# Side chain swaps in an antibody Fv against a PilZ domain protein

The target was a PilZ domain-containing protein from Gammaproteobacteria, possibly a single domain of it. The binding site lay mostly on β-strands, with helical and loop residues alongside, and mixed charged side chains with hydrophobic ones.

Target sequence: MQTTARQYEEKRNFIRMNVDTGITFTKMGGQERHEARCRNLSGAGMLLETKKKLSAGERLRVNIPSDGPNFSPLNATVEVIRVDAIPDLHKFIVGVVIRQIEN

Starting Fv: VH: EVQLVESGGGLVQPGGSLRLSCAASGFTISKYDMNWVRQAPGKGLEWVGQIDSKVLEGTTHYAESVKGRFTISRDDSKNSLYLQMNSLKTEDTAVYYCARLNTGPFDAKSYWGQGTTVTVSS VL: DIVMTQTPLSLSVTPGQPASISCKSSQSLQVFDDINQLNWVLQKPGQSPQRLIYEASNRDSGVPDRFSGSGSGTDFTLKISRVEAEDVGVYYCMQSYSPPTFGQGTKLEIK

All structures here were predicted, and each effect on binding was inferred by scoring the modelled interface rather than measured. Binder residues carry HC (heavy chain) or LC (light chain), and residues with no prefix are the target's. Numbering runs sequentially along each chain, not by an antibody scheme. Each step was made from, and compared with, the working design, meaning the best variant up to then.

## CDR-L3 and the heavy chain loops

Step 1 was HC K31V + LC Y97T. The CDR-H1 lysine had only grazed D20 and R37, and the CDR-L3 tyrosine lay loosely against R39, D84 and I93. The pair scored below the starting design. The model could not place this variant reliably, so no new contacts were available to explain the drop.

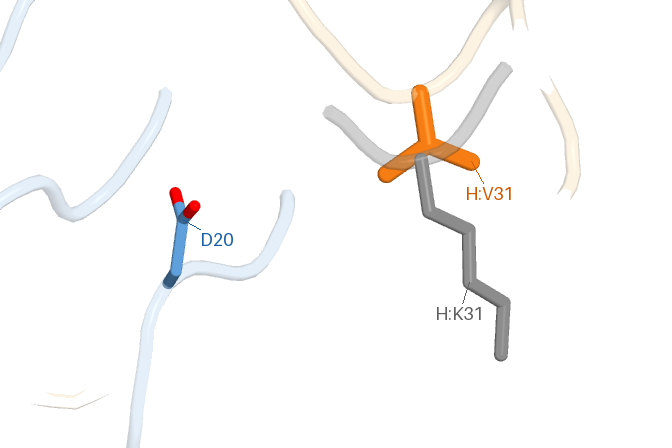
HC K31V beside D20, with the old side chain in gray, the new one in orange and the target in blue. Here and below, any dashes link polar atoms that lie close in one sampled model; the text goes by what most predictions agree on, which may be fewer bonds.

Step 2 made LC Y97L alone, replacing the same ring near R39, D84 and I93. It was predicted to be deleterious, and the binding geometry was again uncertain. The tyrosine may have mattered more than its light contacts suggested, perhaps by supporting the shape of its loop.

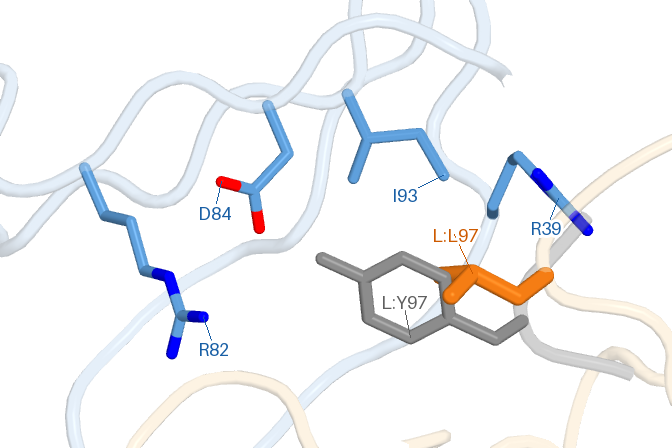
LC Y97L with target residues R39, R82, D84 and I93.

Step 3 was HC F106W + LC Y97L, which repeated that swap and also enlarged a CDR-H3 ring nestled among I15, R16, V19 and the stretch from C38 to L41. The modelled interaction got weaker, with no trustworthy pose. Since the leucine had already done that alone, little could be concluded about the tryptophan.

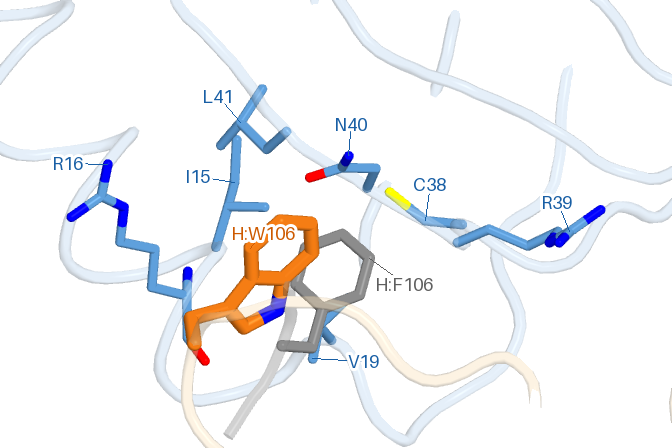
HC F106W with I15, R16, V19 and C38 through L41.

## CDR-H3 and the strand around R39

Step 4, HC P105F + HC F106Y, replaced a proline resting on N40 and added a hydroxyl to the ring between R16, V19 and R39. It scored far above the start and became the working design.

HC F105 lay against R39 and I93, while HC Y106 only brushed V19, D20 and R39. Elsewhere, HC V55 reached R37, LC Y97 reached I86, and HC D52 moved its salt bridge from K91 to K51. A phenyl ring can cover both an arginine and a branched hydrocarbon, which plausibly helped, although neither swap was made alone here.

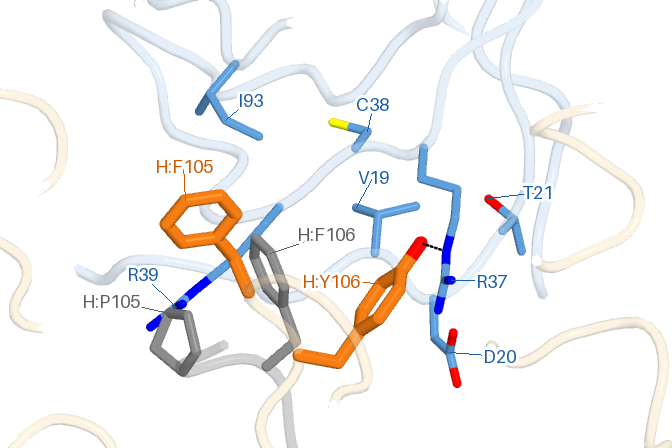
HC P105F + HC F106Y near V19, D20, R37, R39 and I93, with the old binder superimposed on the new pose.

In step 5, HC Y106D put a carboxylate where the tyrosine had skimmed V19, D20 and R39. This was expected to reduce affinity sharply. The aspartate found no lasting partner, HC V55 left R37, and LC F32 left I93 and V94. Losing the ring's bulk, or bringing negative charge near D20, may have unsettled the wider interface.

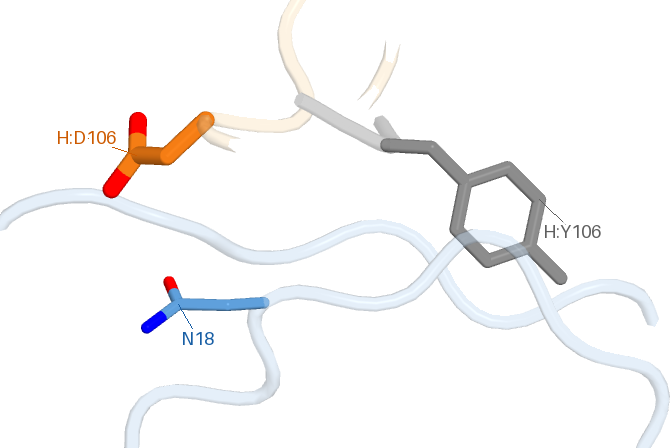
HC Y106D and target N18, with the old binder overlaid on the new pose.

## CDR-H2 and the CDR3 loops

Step 6 combined HC V55E + HC D107W. The valine had rested on E35, A36 and R37, and the aspartate had no consistent target contact. The result scored below the working design. HC W107 touched and hydrogen-bonded to N18, while HC E55 met G22 and A36 but sat close to E35, and the salt bridge from HC D52 to K51 was lost. Repulsion between the glutamates may have outweighed anything the tryptophan added.

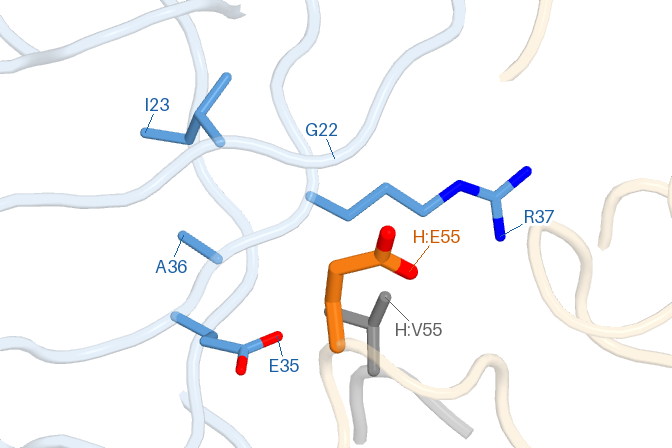
HC V55E with G22, I23, E35, A36 and R37.

Step 7, HC Q50F + HC G104H, changed a glutamine at the edge of L89 and a glycine just within reach of E49. Together they were expected to hurt. HC F50 settled on L89, but HC H104 made only glancing contact with D20 and R37 through R39. The Fv shifted, HC V55 lost R37, and HC D52 returned to K91. A new hydrogen bond from LC Q37 to R39 apparently did not make up for the rearrangement.

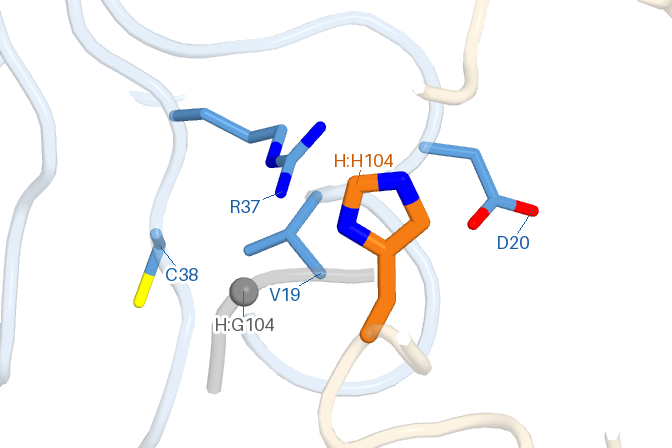
HC G104H near V19, D20, R37 and C38, with the old binder aligned to the new pose.

Step 8 was HC Y106Q + LC S98F. Both old residues had light contacts, the tyrosine with V19, D20 and R39 and the serine with I86 and L89. The modelled interaction weakened. The glutamine stayed loosely engaged and LC F98 leaned on D84, in a shifted pose that pulled HC V55 off E35 and A36. Either the ring removed or the ring added could have been responsible.

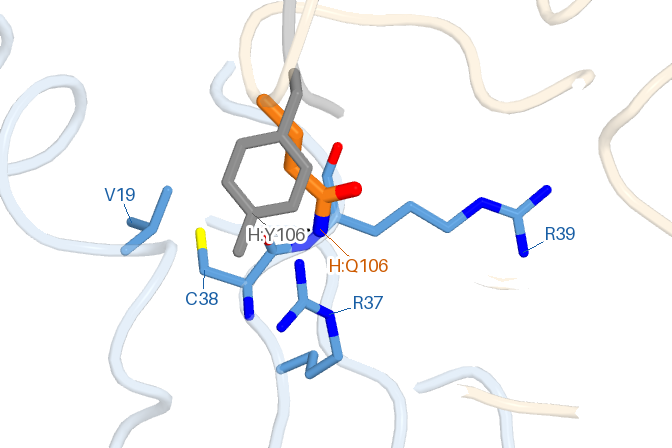
HC Y106Q near V19, R37, C38 and R39, with the old binder superimposed on the new pose.

Step 9 introduced HC L56E + HC G104P. The leucine had covered E49, T50 and K51, with the glycine also near E49. This pair was predicted to be strongly deleterious and gave no dependable structure. An acid beside E49 and a proline restricting the CDR-H3 backbone were both reasonable suspects, but on chemical grounds only.

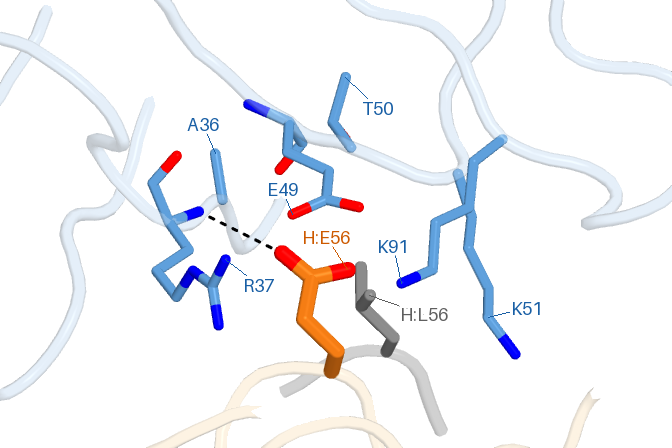
HC L56E with A36, R37, E49, T50, K51 and K91.

## CDR-L1 and the surface around I93

Step 10 was LC F32L. The phenylalanine had spread across L47, R82, D84, I93, V94 and G95, with a backbone hydrogen bond to R82. The swap was expected to enhance affinity and was carried forward. Leucine kept that footprint apart from G95, and the backbone hydrogen bond now went to D84. The smaller, branched side chain may have fitted these strands more comfortably, though such similar contacts left the reason unclear.

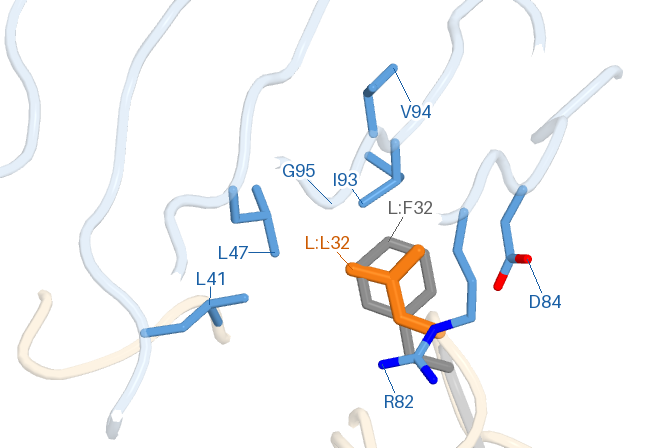
LC F32L with L47, R82, D84, I93, V94 and G95.

## The heavy chain over E35 to E49

Step 11, HC Y106F, removed the hydroxyl from a tyrosine that by now only grazed N40. It was predicted to be neutral, so the tyrosine stayed. HC F106 contacted R37 through R39 and L47 through E49, while HC F105 lost R39. The neighboring rings seemed to trade places on the same surface, and the hydroxyl looked dispensable.

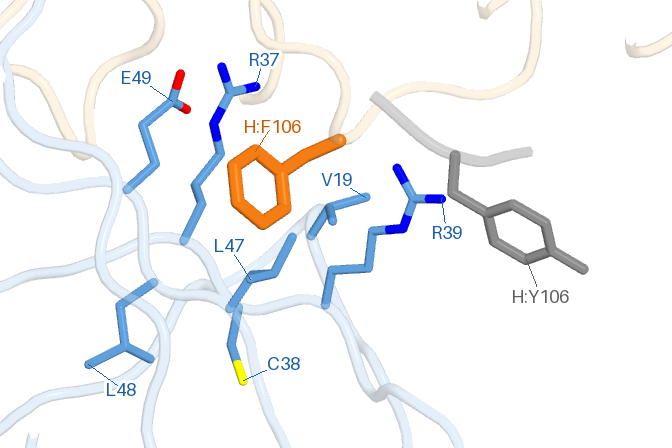
HC Y106F near R37 through R39 and L47 through E49, with the old binder overlaid on the new pose.

Step 12 paired HC V55K + HC F105Y, changing the valine on E35, A36 and R37 and the phenylalanine on R39, L47 and E49. The variant scored far below the working design. HC K55 formed a salt bridge with E35 and touched G22, but gave up A36 and R37. HC Y105 made a backbone hydrogen bond to R39 and lay on I93, away from L47 and E49. The polar gains probably did not repay the lost packing.

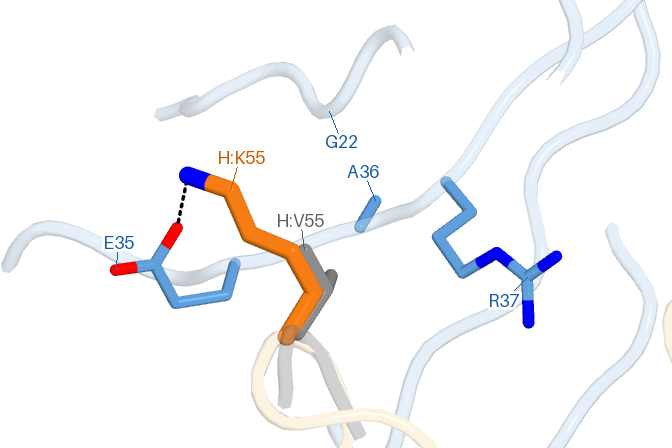
HC V55K with G22, E35, A36 and R37.

In step 13, HC S53V + HC F105G replaced a serine lightly touching R37 and that same ring on R39, L47 and E49. The modelled interaction got much weaker. Valine engaged R37 no more than serine had, and glycine only skirted R16, V19, R39 and N40. The Fv moved, taking HC V55 off A36 and R37 and HC E57 off K51. Loss of the ring, together with a looser loop, seemed the likelier cause.

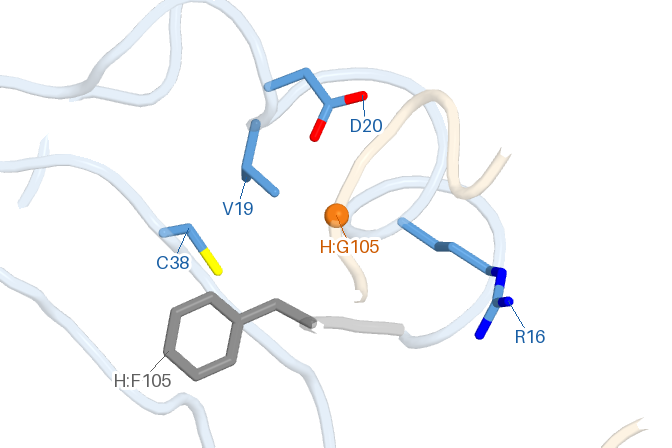
HC F105G near R16, V19, D20 and C38, with the old binder aligned to the new pose.

## The CDR1 and CDR3 loops of both chains

Step 14 was HC Y32H + LC S98F. The tyrosine had leaned on D20, and the serine lay at the fringe of I86 and L89. These swaps were expected to hurt considerably. HC H32 held no persistent contact, LC F98 met I86, and a changed pose cost CDR-H2 contacts with E35, A36 and T50. Both variants containing LC F98 shifted and scored lower, which suggested poor tolerance of bulk there, though that swap was never isolated.

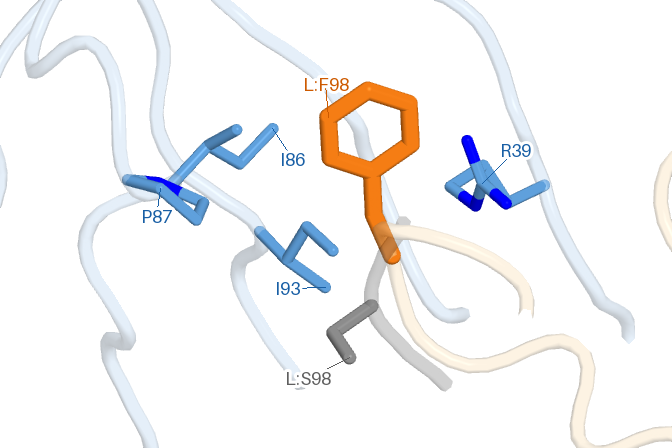
LC S98F near R39, I86, P87 and I93, with the old binder superimposed on the new pose.

Step 15 was HC G104F + LC V31Y. The glycine had no regular partner in the working design, and the valine sat against I93. The pair was predicted to be beneficial and was kept.

HC F104 covered R37, C38, R39, L47 and E49 and made a backbone hydrogen bond to R39, as HC F105 gave up R39 and L47. LC Y31 spanned I86 and I93, HC K31 gained a salt bridge with D20, and LC I35 reached L41. Both new rings plausibly buried more surface, so the credit could not be divided.

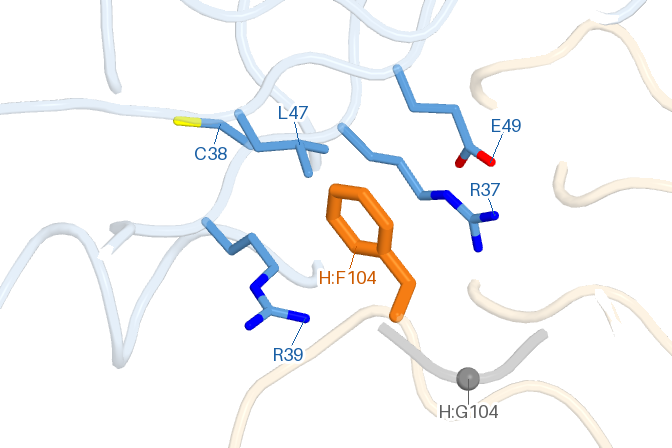
HC G104F with R37, C38, R39, L47 and E49.

## The interface as a whole

The best design overall carried HC G104F + HC P105F + HC F106Y + LC V31Y + LC F32L. It scored far above the start, and its interface was predicted with confidence.

Final Fv: VH: EVQLVESGGGLVQPGGSLRLSCAASGFTISKYDMNWVRQAPGKGLEWVGQIDSKVLEGTTHYAESVKGRFTISRDDSKNSLYLQMNSLKTEDTAVYYCARLNTFFYDAKSYWGQGTTVTVSS VL: DIVMTQTPLSLSVTPGQPASISCKSSQSLQYLDDINQLNWVLQKPGQSPQRLIYEASNRDSGVPDRFSGSGSGTDFTLKISRVEAEDVGVYYCMQSYSPPTFGQGTKLEIK

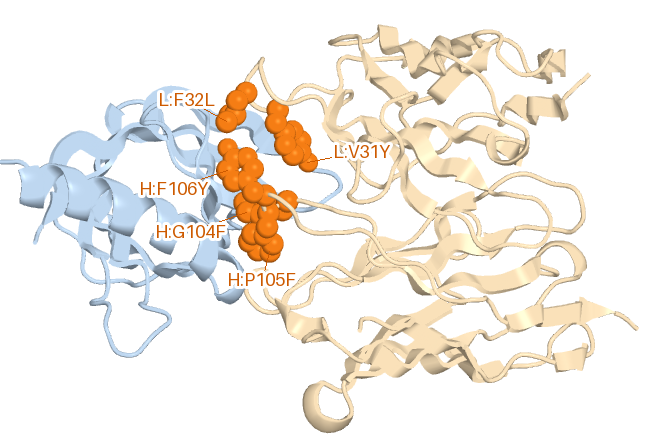
The whole final complex, with the target in pale blue, the binder in pale orange and side chains that differ from the start as orange spheres.

For this target, the predictions favored an aromatic run in CDR-H3, with HC F104 across R37, R39 and L47, HC F105 on V19, D20 and R37, and HC Y106 on R16, R39 and N40. Phenylalanine did about as well at HC 106 when tried. In CDR-L1, they favored leucine at LC 32 on the L47 and I93 surface, with LC Y31 extending to I86.

Small hydrophobic contacts from HC V55 and HC L56 flanked this core, as did complementary charges: HC K31 with D20, HC D33 with R37, LC D33 with R82 and LC E55 with R39.

The clearest predicted things to avoid were aspartate at HC 106 and leucine at LC 97. On the weaker evidence of paired swaps, the models also disfavored charge at HC 55 or HC 56, glycine or tyrosine at HC 105, histidine or proline at HC 104, and phenylalanine at LC 98. A new hydrogen bond or salt bridge often failed to improve the prediction when existing packing was lost along the way.